Researcher: The target is an acyl carrier protein phosphodiesterase from Methanococcus, possibly just one domain, and the binder is a 77-residue minibinder.

Target: MPNLYSHLVLSKIFLEKERLNVNENLDMNNFYFGACVPDIGYFSGIERKITHFYESNPEDLFENRTFFEKSFLKGYKLHIHLDNIWKYEIRLKNNISIEKNAKIYNYFDSFLENRFDVKIDSFKSYIFKGECKFLKKLNIEEDTCKNWKKTAFYTVSDFQLNEKYQKIIDSYLKILKIS

Starting binder: MNTDDLQLPPQPEDDDDYISVWITVKEGVKGKKEILERVEKILKENPELVPVISKGDKFLLVLIKKENYEKLKELLS

Co-folded model of the target and the binder:
């Protein structure tokens, strides 16, 4: 499962590619908030099988009526999609241990920052303005969500090429059609 | 250091043998930065217990074997 930063950058890249082919308006605050909030379980303690909908679909739980709700859900579904591709096409196929996987995620953050020159801070306003009320369906209190927003950010490590990790990342990027 | 100052929620990983622990300082506690720096130092001194540490501005995220969760709490108490 990619880190917070990687999810935000990949979501930005996917949205830009999609807009070249489809004209769709989104609320950017709730889109990016939805794209990173499934990982709130690390902070809140809610199990990944619930936040990532292992046995169900986000559409069955979250409201999908308003412009803001649709934007949130789109980001949320994209997060799960990116996680599933990594798990089933990369981690399991390459027998990557959970310890090595965590180190590769940190490498991936540094690669994306170096390659695309997008700072994690450029997403802060979106995340802070994202609507915590949408998480009520997961039984997450608004105060828990607000506290998560205050604590979830970090500094991306400096990029140092690791050829073994880079081959793994290149496979993922190829599947995602990112150059 | 007192674990009463810390939040340490465990999250099961896809590997049944592992959990992730998101370590933060509780609201209202003074010296949060200094506390987290001290926690980080202790964790780095115990790599056999804590093989992976990820650092945030206001958190530490560690990957440990599930069986070692109580040892982690003792280490930080």
């Amino acid at each position: 499962m990619p880190n917070l930063y990687s999810h935000l950058v990949l979501s930005k890249i996917f949205l830009e590619k999609e807009r070249l082919n489809v004209n769709e308006n989104l609320d950017m605050n709730n889109f990016y908030f939805g794209a990173c909030v499934p990982d709130i379980g690390y902070f809140s303690g809610i199990e990944r099988k619930i936040t990532h909908f292992y046995e169900s679909n986000p559409e069955d739980l979250f409201e999908n009526r308003t412009f803001f709700e649709k934007s949130f859900l789109k980001g949320y579904k994209l997060h799960i999609h990116l996680d599933n591709i990594w798990k089933y096409e990369i981690r399991l196929k390459n027998n990557i241990s959970i310890e090595k996987n965590a180190k590769i995620y940190n490498y991936f953050d540094s690669f994306l920052e170096n390659r695309f020159d997008v700072k994690i801070d450029s997403f802060k306003s979106y995340i802070f303005k994202g609507e915590c009320k949408f998480l009520k369906k997961l039984n997450i209190e608004e105060d828990t969500c607000k506290n998560w927003k205050k604590t979830a950010f970090y500094t991306v490590s400096d990029f140092q090429l690791n050829e073994k990790y880079q081959k793994i990342i290149d496979s993922y990027l190829k599947i995602l059609k990112i150059s | 250091m007192n674990t009463d100052d810390l939040q340490l929620p465990p999250q099961p990983e896809d590997d049944d043998d592992y959990i992730s622990v998101w370590i933060t300082v509780k609201e209202g506690v003074k010296g949060k930065k200094e506390i987290l720096e001290r926690v980080e130092k202790i964790l780095k001194e115990n790599p056999e217990l804590v093989p992976v540490i990820s650092k945030g501005d206001k958190f530490l995220l560690v990957l440990i074997k599930k069986e070692n969760y109580e040892k982690l709490k003792e280490l930080l108490s």

What is the site like?

Modeller: It is mostly helical, with neighboring loops. It includes the target's aromatic Y42 and F43, basic R48, K87 and R91, the I98/E99 pair, and the stretch from K150 to T155. All structures and binding effects here are computed, with none measured.

Researcher: Binder loop residue Q11 hydrogen-bonds to the backbone of target G41, I46 and R48 and rests against Y42, while K58, in another loop, touches target T151. What do Q11L and K58N do together?

Modeller: They are expected to reduce affinity sharply. No reliable pose emerges, so contacts cannot tell us which substitution is responsible.

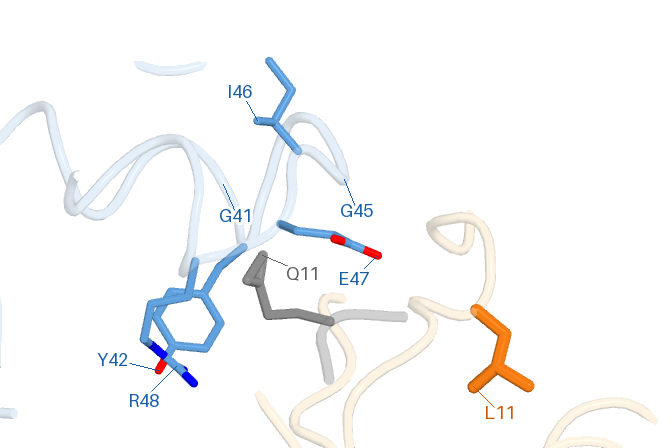
Q11L is overlaid on the earlier pose near target G41, Y42, I46 and R48, with the old side chain gray, the new one orange and target residues blue. In every panel, a dashed line is a polar contact in that particular model; the text follows the consensus of the predictions, so the two can differ.

Researcher: P12 only grazes target R48, and W22, on the binder's first strand, lies against target Y42, F43 and A152. How about P12E with W22F?

Modeller: That is computed to be favorable, and both carry forward. F22 keeps Y42 and F43, and it and binder F59 now reach target T151. The smaller ring may fit better, especially as E12 lies near the like-charged target E47, but neither substitution is isolated.

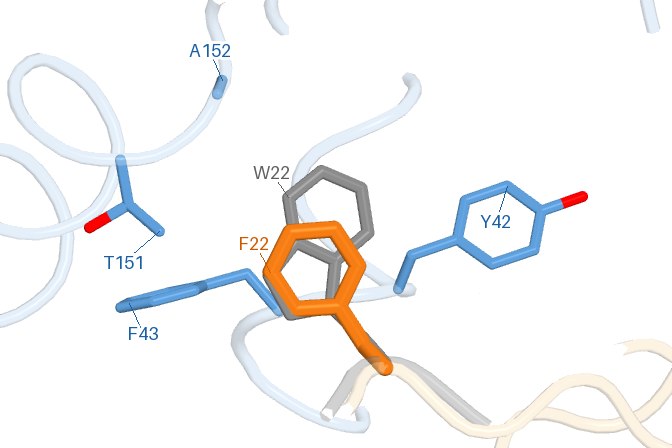
W22F is shown with target Y42, F43, T151 and A152.

Researcher: Q11 still has its hydrogen bonds to the target backbone. What about Q11A?

Modeller: It is expected to enhance affinity, giving the best design so far. Alanine touches only target Y42, but on the binder's second strand, the backbones of I53 and K55 gain hydrogen bonds to target N106 and T155. Removing glutamine may let that strand settle, though binder D57 loses its contacts with target F153 and Y154.

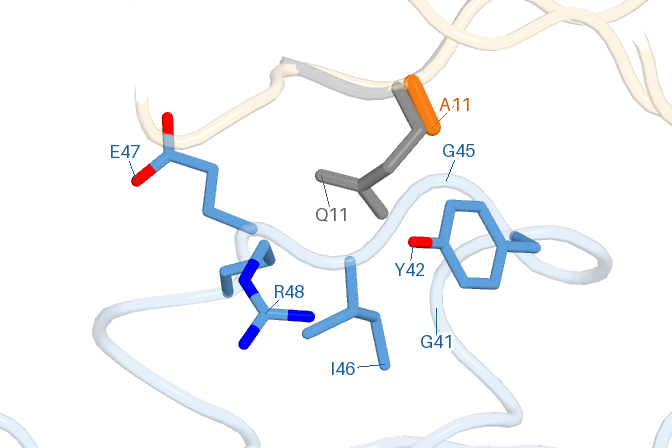
Q11A is shown with target G41, Y42, I46 and R48.

Researcher: Loop residue D57 now just brushes target F153 and T155, and L63, on the third strand, sits against target I98 and E99. What follows from D57S with L63F?

Modeller: The pair is computed to be strongly unfavorable. S57 makes little contact, while F63 trades E99 for target Y42, and binder D15, Y18 and V52 lose packing on the I98 helix. The ring may crowd that patch, though serine could contribute.

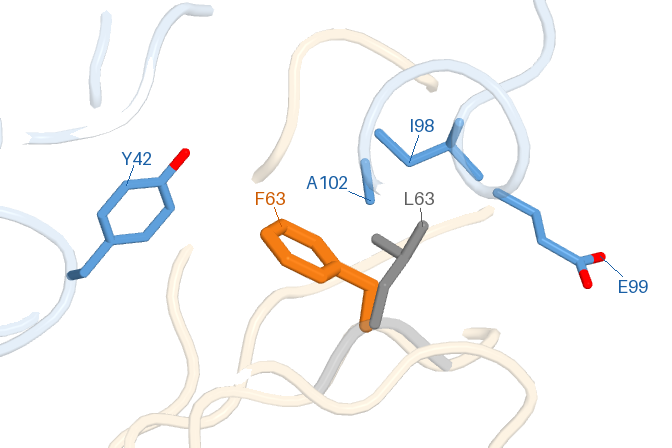
L63F is shown with target Y42, I98, E99 and A102.

Researcher: And K58G, replacing the lysine that leans on target T151?

Modeller: On its own, it is expected to reduce affinity greatly. Glycine has no lasting target contact, and binder K55 loses a hydrogen bond to target T155. Lysine's long chain probably helps seat this loop.

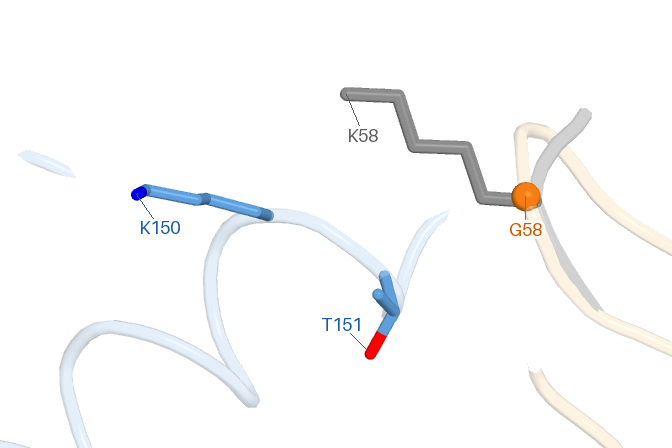
K58G is shown with target K150 and T151.

Researcher: Binder loop residue P51 rests on target E99, beside the contacts of L63 with I98 and E99. How does P51G with L63M fare?

Modeller: This design is computed to be highly unfavorable. M63 keeps both partners, but G51 hardly reaches E99, and binder D14 loses its salt bridge to target K87. Both new residues are more flexible, which may loosen the patch.

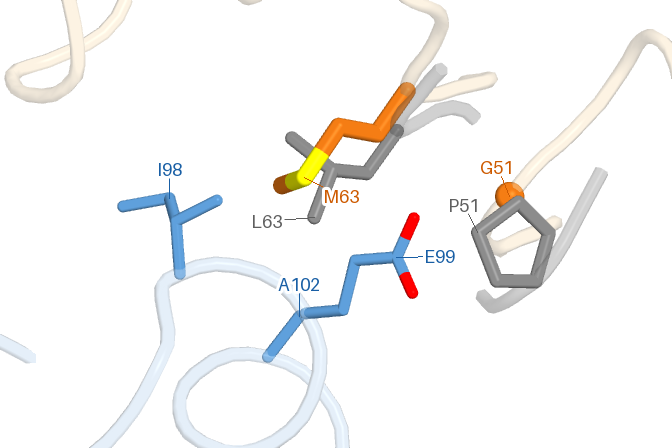
L63M and P51G are shown with target I98, E99 and A102.

Researcher: K55 bonds through its backbone to target T155, and F59, on the third strand, covers target T151, A152 and Y154. What about K55R with F59W?

Modeller: Together they are expected to reduce affinity substantially. W59 hydrogen-bonds to the backbone of target T151, A152 and F153, but R55 lets go of T155, and binder I53, K58 and L61 lose contacts. The added bulk may unseat the strands.

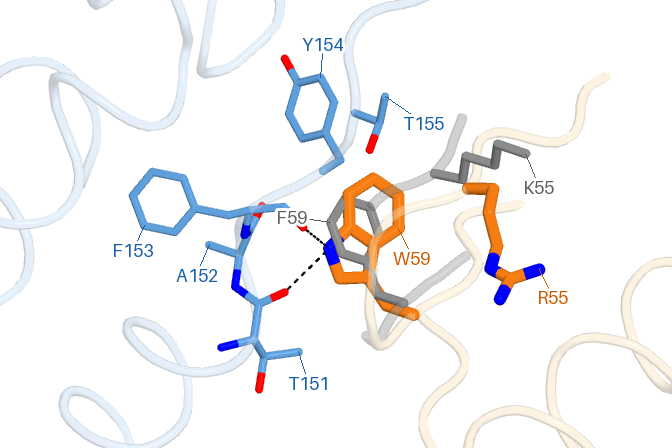
F59W and K55R are shown with target residues T151 through T155.

Researcher: Loop residue E13 hydrogen-bonds to target Y42 and touches I98. What if E13L accompanies F59Y, at the ring lying on target T151, A152 and Y154?

Modeller: The combination is computed to be unfavorable. L13 touches Y42 but cannot hydrogen-bond through its side chain, and Y59 loses Y154. Either loss could matter.

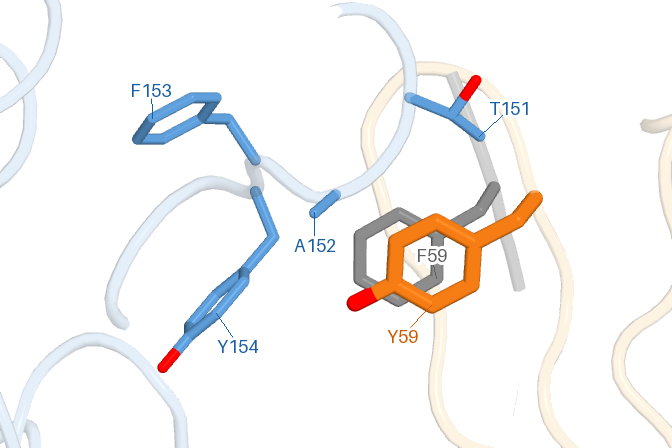
F59Y is shown with target T151, A152, F153 and Y154.

Researcher: A11 touches only target Y42, and F22 contacts Y42, F43 and T151. What do A11Y and F22M give?

Modeller: They are expected to enhance affinity, and this becomes the best design so far. Y11 lies against target G41, Y42, G45 and R48 and hydrogen-bonds to the backbone of I46 and R48. M22 retains Y42 and F43. Binder E13 and D57 gain salt bridges to target R48 and K124, and binder E12 no longer crowds target E47. Tyrosine plausibly combines broad packing with polar anchoring, though methionine may share the credit.

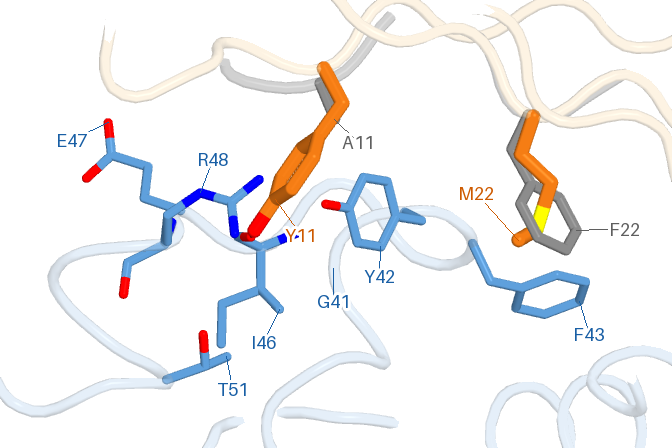
A11Y and F22M are shown with target G41, Y42, F43, I46 and R48.

Researcher: K65, on the third strand, scarcely touches target E99. What does K65N do?

Modeller: It is computed to be very unfavorable. N65 has no stable contact, the pose shifts, and binder Y11 loses its packing on target G41, Y42 and G45. Attraction between lysine and E99 might help orient the binder, but so faint a contact does not explain the size of the effect.

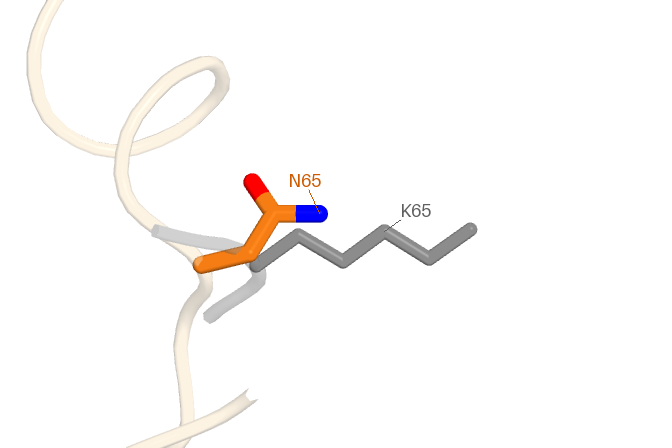
K65N is shown with the old binder overlaid on the new pose and no target residue near enough to draw.

Researcher: Back at K58, still against target T151, what about K58E?

Modeller: Glutamate is expected to reduce affinity. It only skims target K150 and T151, and binder Y11 loses its hydrogen bonds to the target backbone. As with glycine, losing the T151 packing may matter, and the opposite charge near K150 does not compensate.

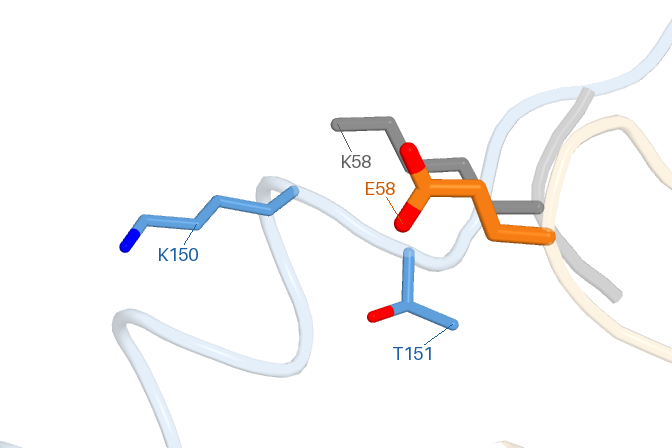
K58E is shown with target K150 and T151.

Researcher: E13 now pairs with target R48 and touches I98, while K55 holds target T155 through its backbone. How does E13D with K55R compare?

Modeller: It is computed to be unfavorable. D13 hydrogen-bonds to target Y42 instead, perhaps being too short for its former partners, and binder D14 picks up R48. R55 again loses T155, and binder Y11 loses its bonds to the target backbone. Neither substitution can be singled out.

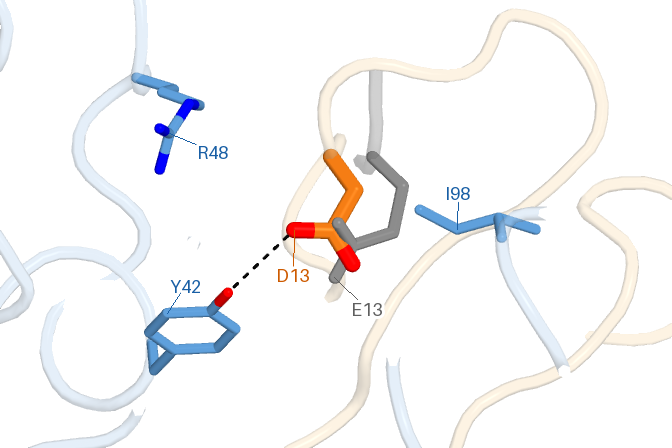
E13D is shown with target Y42, R48 and I98.

Researcher: D57 has a salt bridge to target K124 and a backbone hydrogen bond with F153. What about D57T?

Modeller: Affinity is expected to stay about the same, so D57 is retained. Threonine keeps the backbone bond and loses the salt bridge, suggesting that this charge pair adds little.

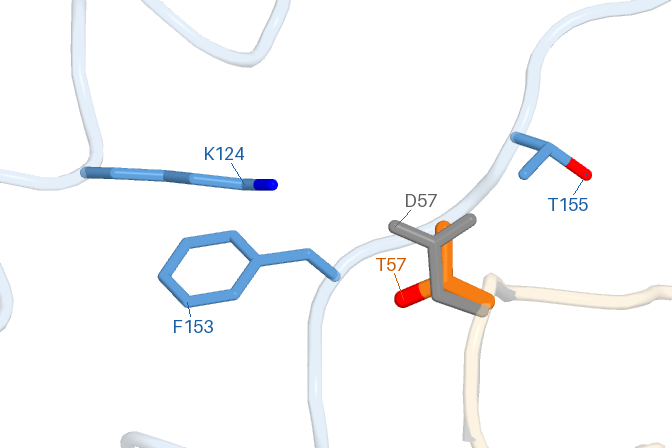
D57T is shown with target K124, F153 and T155.

Researcher: Loop residue P9 is barely in contact with target Y42, while third-strand L61 presses against it. What happens with P9F and L61A?

Modeller: They are expected to reduce affinity considerably. F9 reaches target F43, but A61 loses contact with the target, and binder Y11 loses its bonds to I46 and R48. A gap beside Y42 is one plausible cause, and a loop altered by losing proline is another.

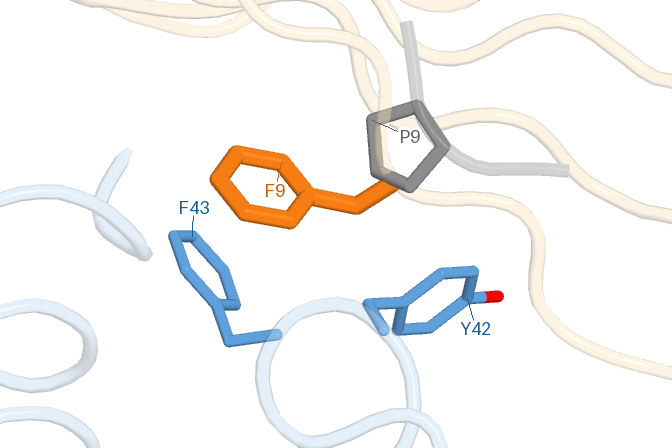
P9F is shown with target Y42 and F43.

Researcher: S20, on the first strand, also sits against target Y42. And S20R?

Modeller: That substitution is computed to be strongly unfavorable. R20 still contacts Y42, but binder Y11 loses target G45 and its bonds to I46 and R48. Arginine is probably too large here and disturbs the neighboring loop.

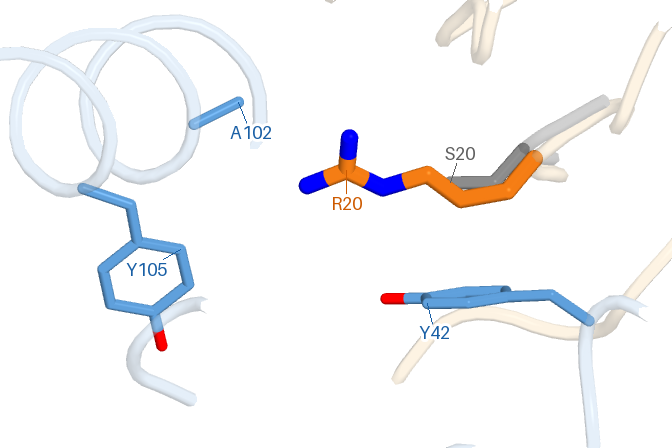
S20R is shown with target Y42, A102 and Y105.

Researcher: Which design is best overall?

Modeller: The one carrying Q11Y, P12E and W22M relative to the start. It is expected to enhance affinity greatly, and its interface is modelled with confidence.

Final binder: MNTDDLQLPPYEEDDDDYISVMITVKEGVKGKKEILERVEKILKENPELVPVISKGDKFLLVLIKKENYEKLKELLS

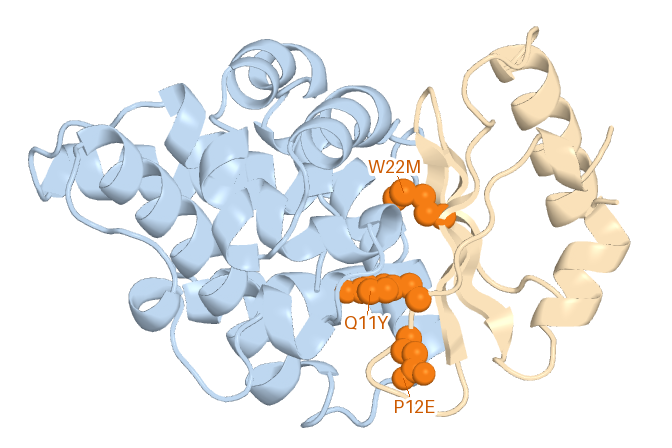
The final complex is shown with the target pale blue, the binder pale orange and side chains that differ from the start as orange spheres.

Researcher: So what does this target want from a binder?

Modeller: Around target Y42 and F43, the predictions favor tyrosine at binder position 11, a small residue at 20, and hydrophobic M22 and L61. On the target's I98 helix, they favor keeping binder P51 and L63, alongside D15, Y18 and V52. Binder acids E13 and D14 complement target R48, K87 and R91.

Along target T151 to T155, they favor binder K58, phenylalanine at 59 and the backbone bonds from K55, while 57 accepts aspartate or threonine. Binder K65 is worth keeping despite its slight contact.

The clearest things to avoid are arginine at 20, glycine or glutamate at 58, and asparagine at 65. Arginine at 55, larger rings at 59, and replacements at 13 and 63 also look unfavorable, though each appears only in pairs. A new contact is not enough if it costs the binder its hold elsewhere.